The binder, a nanobody, covers a mixed surface on a KTSC domain-containing protein. On one side, a helix and neighbouring strands form a hydrophobic patch; on the other, loops present aspartates and exposed backbone. Every structure and outcome here is a computational prediction, untested by experiment.

Target sequence: MKKIILTLSILFFTTKVFSQTSSCDEVLDFITTNGYYKASLASYTLNSSWLYKVTAYTYEYKTYVIAEIKKDEYAITTKKYIFCDIPSSNWINFQIGAYGDSNSYGERFHKYIMDYKCDCN

Starting nanobody: QVQLQESGGGLVQAGGSLRLSCTTSGFLSRNSRISWFRQAPGEEREFVGEIYRRDGSTRYADSVKGRFTISRDNAKNTFYLQMNSLKTEDTAVYYCARRWYGFGPPTNPNGYGPWGQGTQVTVSS

Numbering runs sequentially along each chain, without an antibody scheme. Each design is made from the incumbent, the best so far, and compared with it.

## Design 1: S32A/W100Y

In the starting binder, S32 in CDR1 hydrogen-bonds to target D119, and W100 in CDR3 rests against target C120 and N121. The S32A/W100Y variant's affinity probably rises above that of the start. A32 only grazes D119, while Y100 lies against target S23 and N121 and hydrogen-bonds to the latter. A smaller, polar ring may suit this site, though either change could be responsible. Both carry forward.

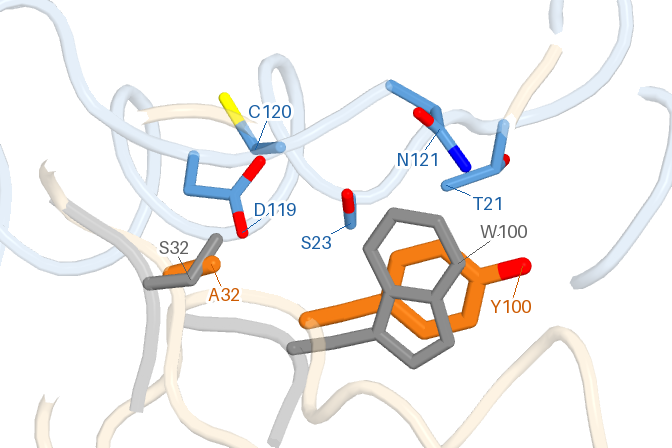
S32A/W100Y near target S23, D119, C120 and N121, with old side chains gray, new ones orange and target residues blue. The close-ups each come from a single predicted structure, whose polar contacts are dashed; the text goes by what most predictions agree on, which may be fewer bonds.

## Design 2: R99N

Binder R99, in CDR3, only brushes target D119. Predicted affinity after R99N is greatly reduced. N99 makes no lasting contact, the pose shifts, and binder R54 and Y101 lose hydrogen bonds to target Y116 and Y64, respectively. The arginine may support the loop's shape or supply positive charge near an acidic surface.

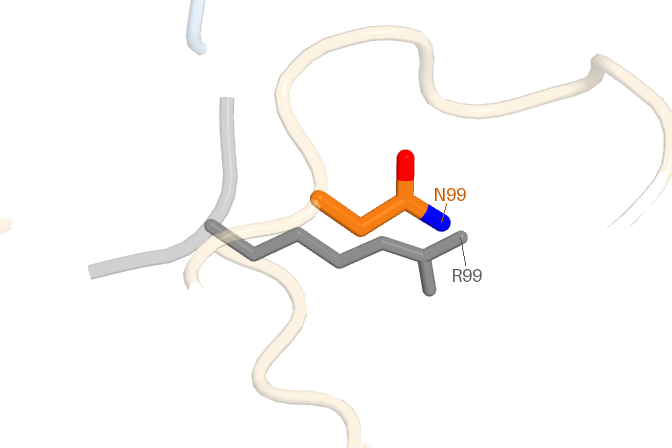
R99N, with no target residue near enough to draw.

## Design 3: R54V/F103L

Binder R54, in CDR2, forms a salt bridge with target D115, hydrogen-bonds to its backbone, and both bonds to and leans on target Y116. F103, in CDR3, sits among target V27, F30, I31, Y59 and Y64. If R54V/F103L is introduced, binding is expected to weaken sharply. The binder can no longer be placed reliably. Valine removes a charge and leucine an aromatic ring, but their effects cannot be separated.

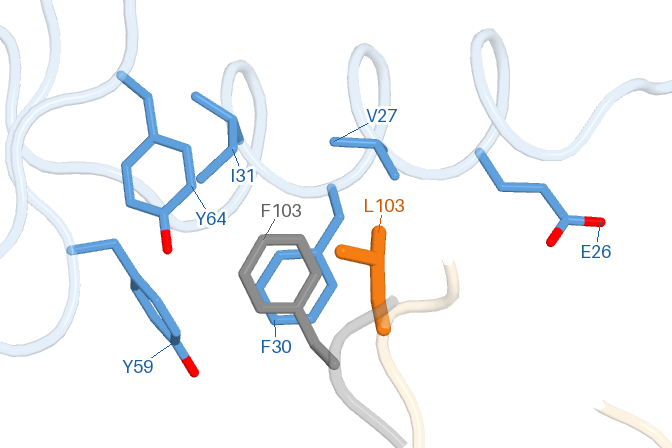
F103L laid onto the incumbent's pose, beside target V27, F30, I31, Y59 and Y64.

## Design 4: R54V/G111Y

Here the change at R54, partner of target D115 and Y116, is paired with one at G111, a CDR3 residue with no persistent target contact. The predicted consequence of R54V/G111Y is much weaker binding. Again no dependable pose emerges. Suspicion falls on the shared R54V, although replacing glycine with tyrosine could itself distort CDR3.

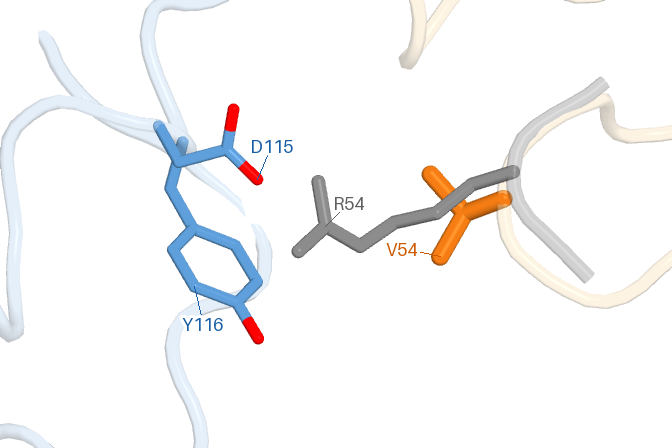
R54V laid onto the incumbent's pose, beside target D115 and Y116.

## Design 5: F103M

This change acts alone on binder F103, whose ring spans the target's hydrophobic patch. Assuming the binder acquires F103M, the complex is predicted to be far less stable. Methionine reaches target V27, F30, I31 and Y64 but misses Y59. The pose shifts, and binder Y101 comes away from Y64. A flexible chain probably fills this site less well than a flat, rigid ring.

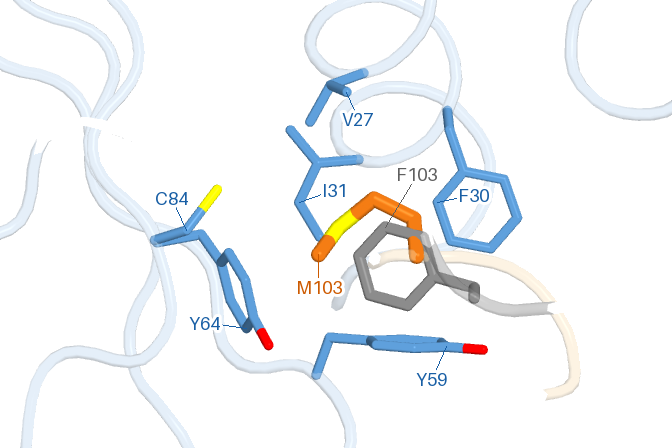
F103M among target V27, F30, I31, Y59, Y64 and C84.

## Design 6: Y100H/G102P

In CDR3, Y100 contacts target S23 and N121, while G102 just skims target V27. Y100H/G102P falls in the improved class for predicted affinity. H100 hydrogen-bonds to S23 through both side chain and backbone, and P102 settles against V27. Binder Y101 leaves target Y64 and C84 and gains E26, while binder N31 meets target Y116. Proline may stiffen the loop as histidine fastens it to the helix. Both changes join the incumbent.

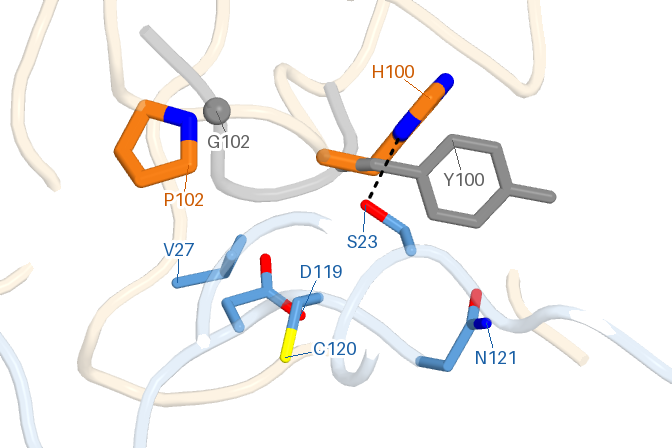
Y100H/G102P beside target S23, V27, D119, C120 and N121.

## Design 7: R98F/Y101W

Binder R98, in CDR3, makes a salt bridge with target D119, and Y101 now lies along target E26, V27 and F30. The R98F/Y101W variant's affinity probably sinks far below the incumbent's. Neither new residue keeps hold of the target, the binder moves, and H100 loses its bonds to target S23. Lost charge pairing, excess bulk or both could explain it.

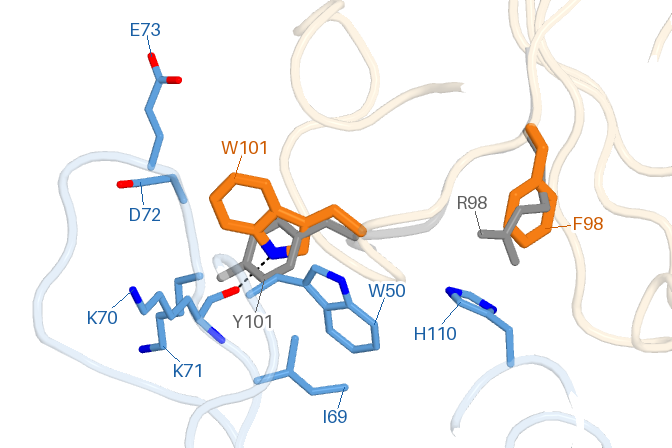
R98F/Y101W, with the old binder laid onto the new pose, near target W50, I69, K70, K71, D72, E73 and H110.

## Design 8: R54N/Y101S

Binder R54 grips target D115 and Y116, while Y101 covers part of the target helix. After R54N/Y101S, computed affinity is much reduced. The pose is too uncertain to assign contacts. Asparagine lacks arginine's reach and charge, and serine lacks the ring, so both sides of the interface plausibly suffer.

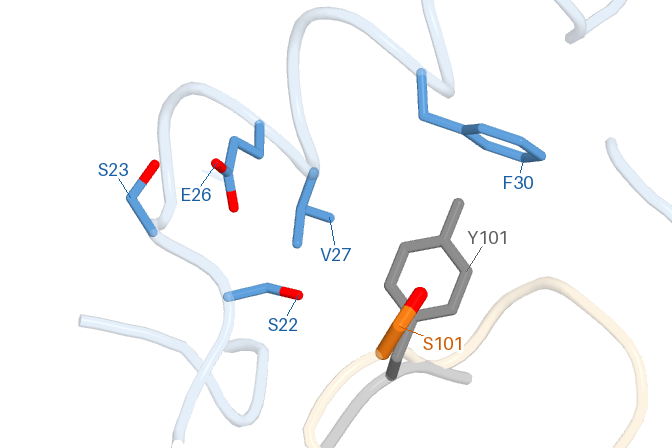
Y101S with target S22, S23, E26, V27 and F30.

## Design 9: P102G

Binder P102, resting on target V27, reverts to glycine while H100 stays. With P102G introduced, binding is predicted to weaken. G102 merely brushes target S22 and the pose shifts, with binder Y101 returning to target Y64, C84 and D85 and H100 losing its bonds to target S23. This isolates a contribution from proline, which probably holds the loop where histidine can make those bonds.

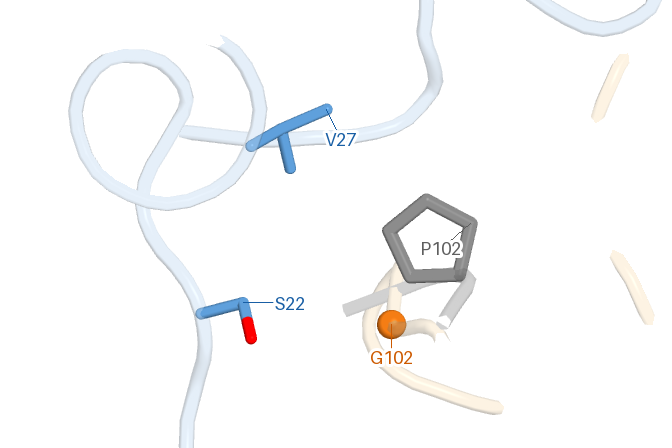
P102G near target S22 and V27.

## Design 10: S29G

Binder S29, in CDR1, sits against target D119. The expected consequence of S29G is weakened binding. Glycine scarcely reaches D119, and the other contacts hold. The cost may come from this small loss of packing or from a more flexible CDR1.

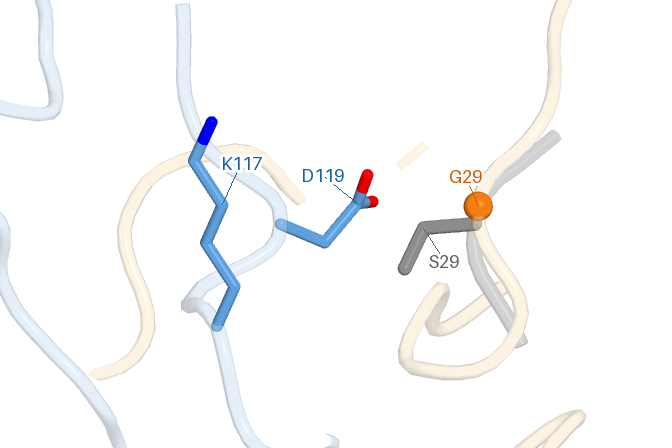
S29G near target K117 and D119.

## Design 11: Y52E/H100I

Y52, in CDR2, lightly touches target D85, and binder H100 hydrogen-bonds to target S23. Should the binder acquire Y52E/H100I, the modelled complex is much less stable. I100 keeps the packing and backbone bond but cannot make the side-chain bond, and binder N31 loses its bond to the target D115 backbone. E52 finds no stable partner and may be repelled by D85. Either change could dominate.

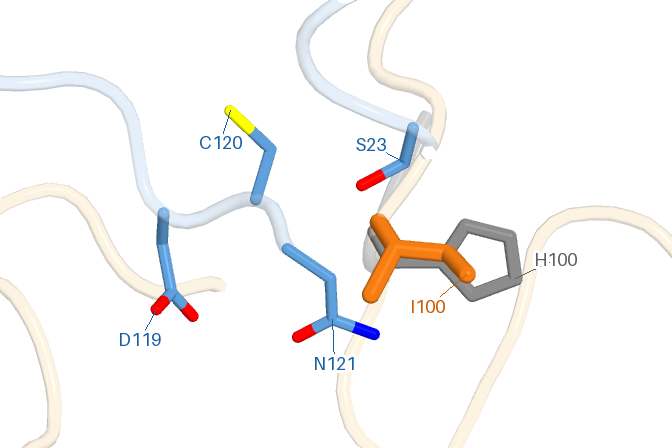
H100I beside target S23, D119, C120 and N121.

## Design 12: Y101F

Binder Y101 lies over target E26, V27 and F30, and this change removes only its hydroxyl. For Y101F, the predicted affinity class is essentially unaltered. Phenylalanine covers the same residues, although binder N31 slips off target Y116. In this pose the ring appears to do the work. The incumbent keeps its tyrosine.

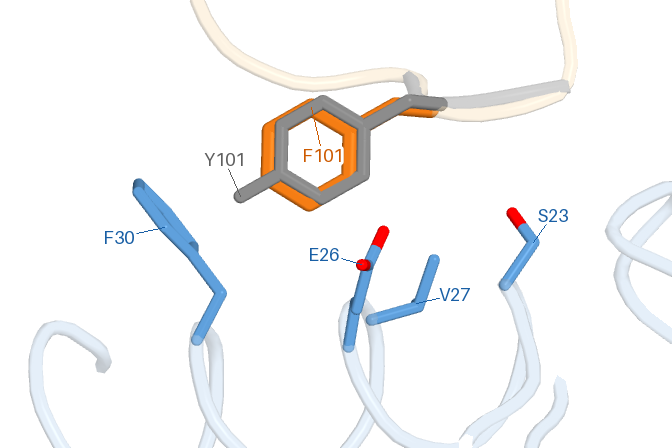
Y101F against target S23, E26, V27 and F30.

## Design 13: H100F/F103L

Binder H100 bonds to target S23, and F103 fills the hydrophobic patch. The H100F/F103L variant's affinity probably drops below the incumbent's. F100 retains the packing and backbone bond to S23 but loses the side-chain bond, while L103 reaches all of the old ring's partners. The missing bond is a plausible cause, though leucine may also fit less snugly.

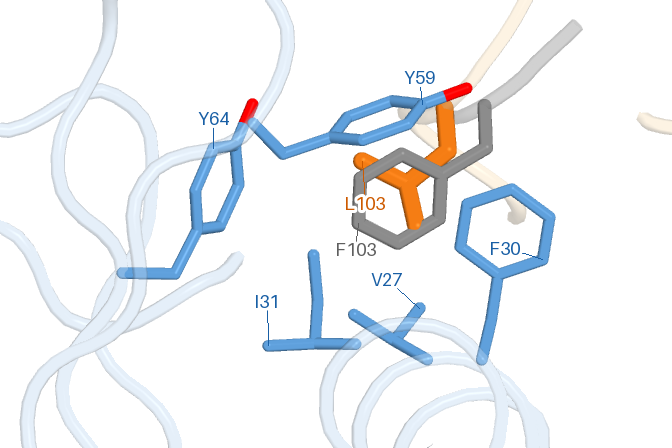
F103L among target V27, F30, I31, Y59 and Y64.

## Design 14: R54Y

Binder R54, with its salt bridge and hydrogen bonds at target D115 and Y116, now changes alone. Modelled affinity after R54Y is sharply reduced. Tyrosine makes only glancing contact with Y116 and none with D115. Together with the valine and asparagine designs, this suggests that the site needs arginine's long, positively charged side chain.

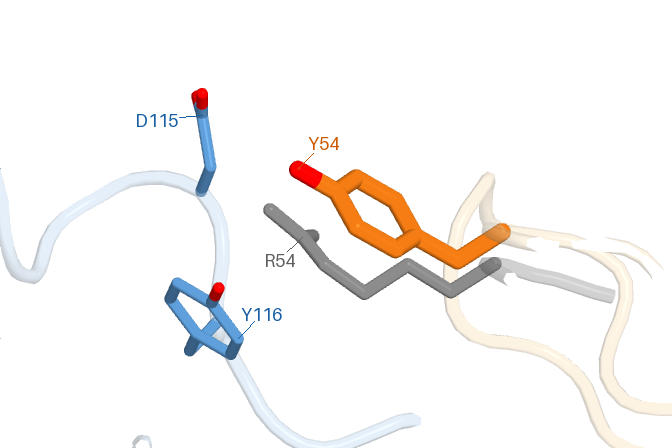
R54Y beside target D115 and Y116.

## Design 15: R30L/N31D

In CDR1, R30 forms a salt bridge with target D115, while N31 hydrogen-bonds to the backbone of target D115 and K117 and rests on Y116. If R30L/N31D is introduced, binding is predicted to weaken greatly. No trustworthy pose is found. Together the changes remove a positive charge, exchange an amide donor for a carboxylate, and so probably make CDR1 a poor match for the acidic loop.

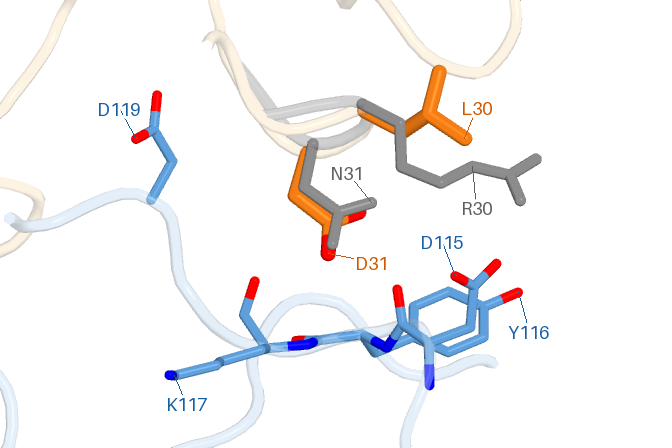
R30L/N31D laid onto the incumbent's pose, near target D115, Y116, K117 and D119.

## Design 16: R30N

Binder R30, paired with target D115, is replaced while N31 stays. The computed consequence of R30N is strengthened binding. N30 hardly touches D115, but binder N31 trades its bond to that residue's backbone for bonds to the backbone of target C84 and Y116. The salt bridge seems dispensable, and a shorter neighbour may let N31 seat better. This also casts suspicion on N31D in the previous design, without clearing the leucine. R30N carries forward.

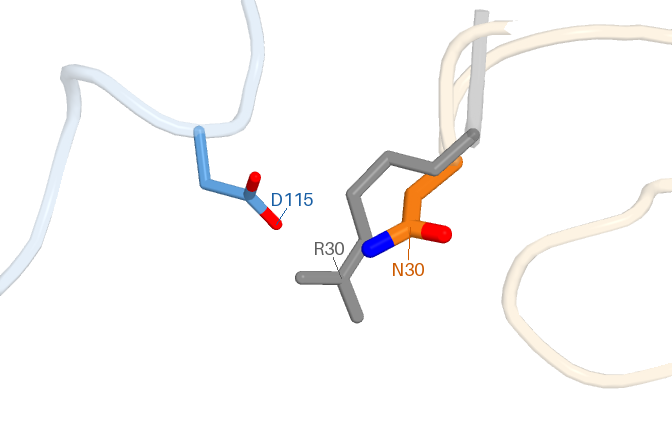
R30N beside target D115.

## Design 17: H100V/Y101S

In the new incumbent, H100 bonds to target S23 and touches N121, while Y101 rests on target E26 and V27. Assuming the binder acquires H100V/Y101S, the complex is expected to be far less stable. V100 only grazes target S23 and D119, S101 has no consistent contact, and binder R98 loses its bond to the target C120 backbone. The two shorter side chains probably leave the helix poorly covered.

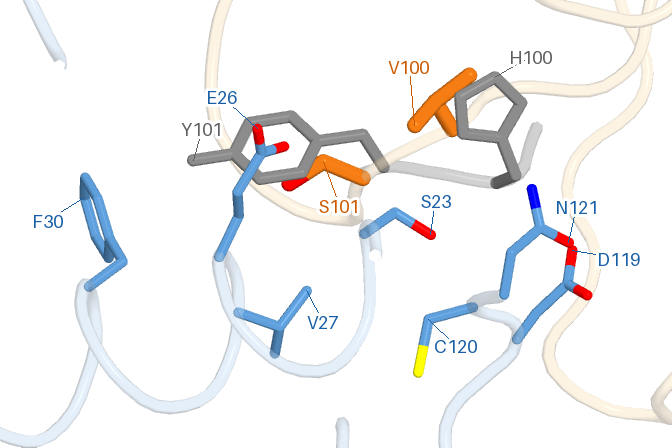
H100V/Y101S near target S23, E26, V27, F30, D119, C120 and N121.

## The best design and what the target favors

Design 16 ranks best, carrying R30N/S32A/W100H/G102P relative to the start. Its predicted binding is far better than the starting nanobody's, and its interface is modelled with confidence.

Final sequence: QVQLQESGGGLVQAGGSLRLSCTTSGFLSNNARISWFRQAPGEEREFVGEIYRRDGSTRYADSVKGRFTISRDNAKNTFYLQMNSLKTEDTAVYYCARRHYPFGPPTNPNGYGPWGQGTQVTVSS

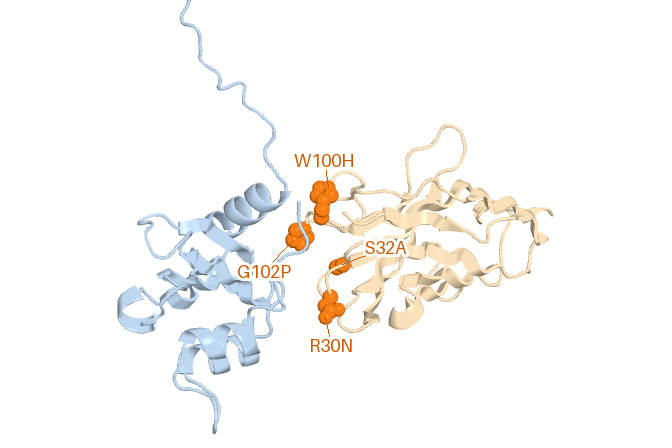
The whole final complex, with the target pale blue, the binder pale orange and side chains that differ from the start as orange spheres.

Along the target's acidic loops, the predictions favor well-placed arginines. Binder R54 against target D115 and Y116 has the strongest support. Binder R98 pairs with target D119 but is never changed alone, and binder R33 pairs with target D85 but is never varied. R99 is also worth keeping in CDR3, despite little direct contact. In CDR1, the favored residues are small and neutral: serine at 29, asparagine at 30, and an asparagine at 31 that bonds to the target backbone.

Against the helix and hydrophobic patch, the predictions favor a CDR3 with a hydrogen-bonding histidine at 100, tyrosine or phenylalanine at 101, proline at 102 and phenylalanine at 103. They argue against replacing R54, against glycine at 29 or 102, and against methionine at 103. Less firmly, since the evidence comes from paired changes, they disfavor nonpolar residues at 100, serine or tryptophan at 101, and new acidic side chains facing the target's aspartates.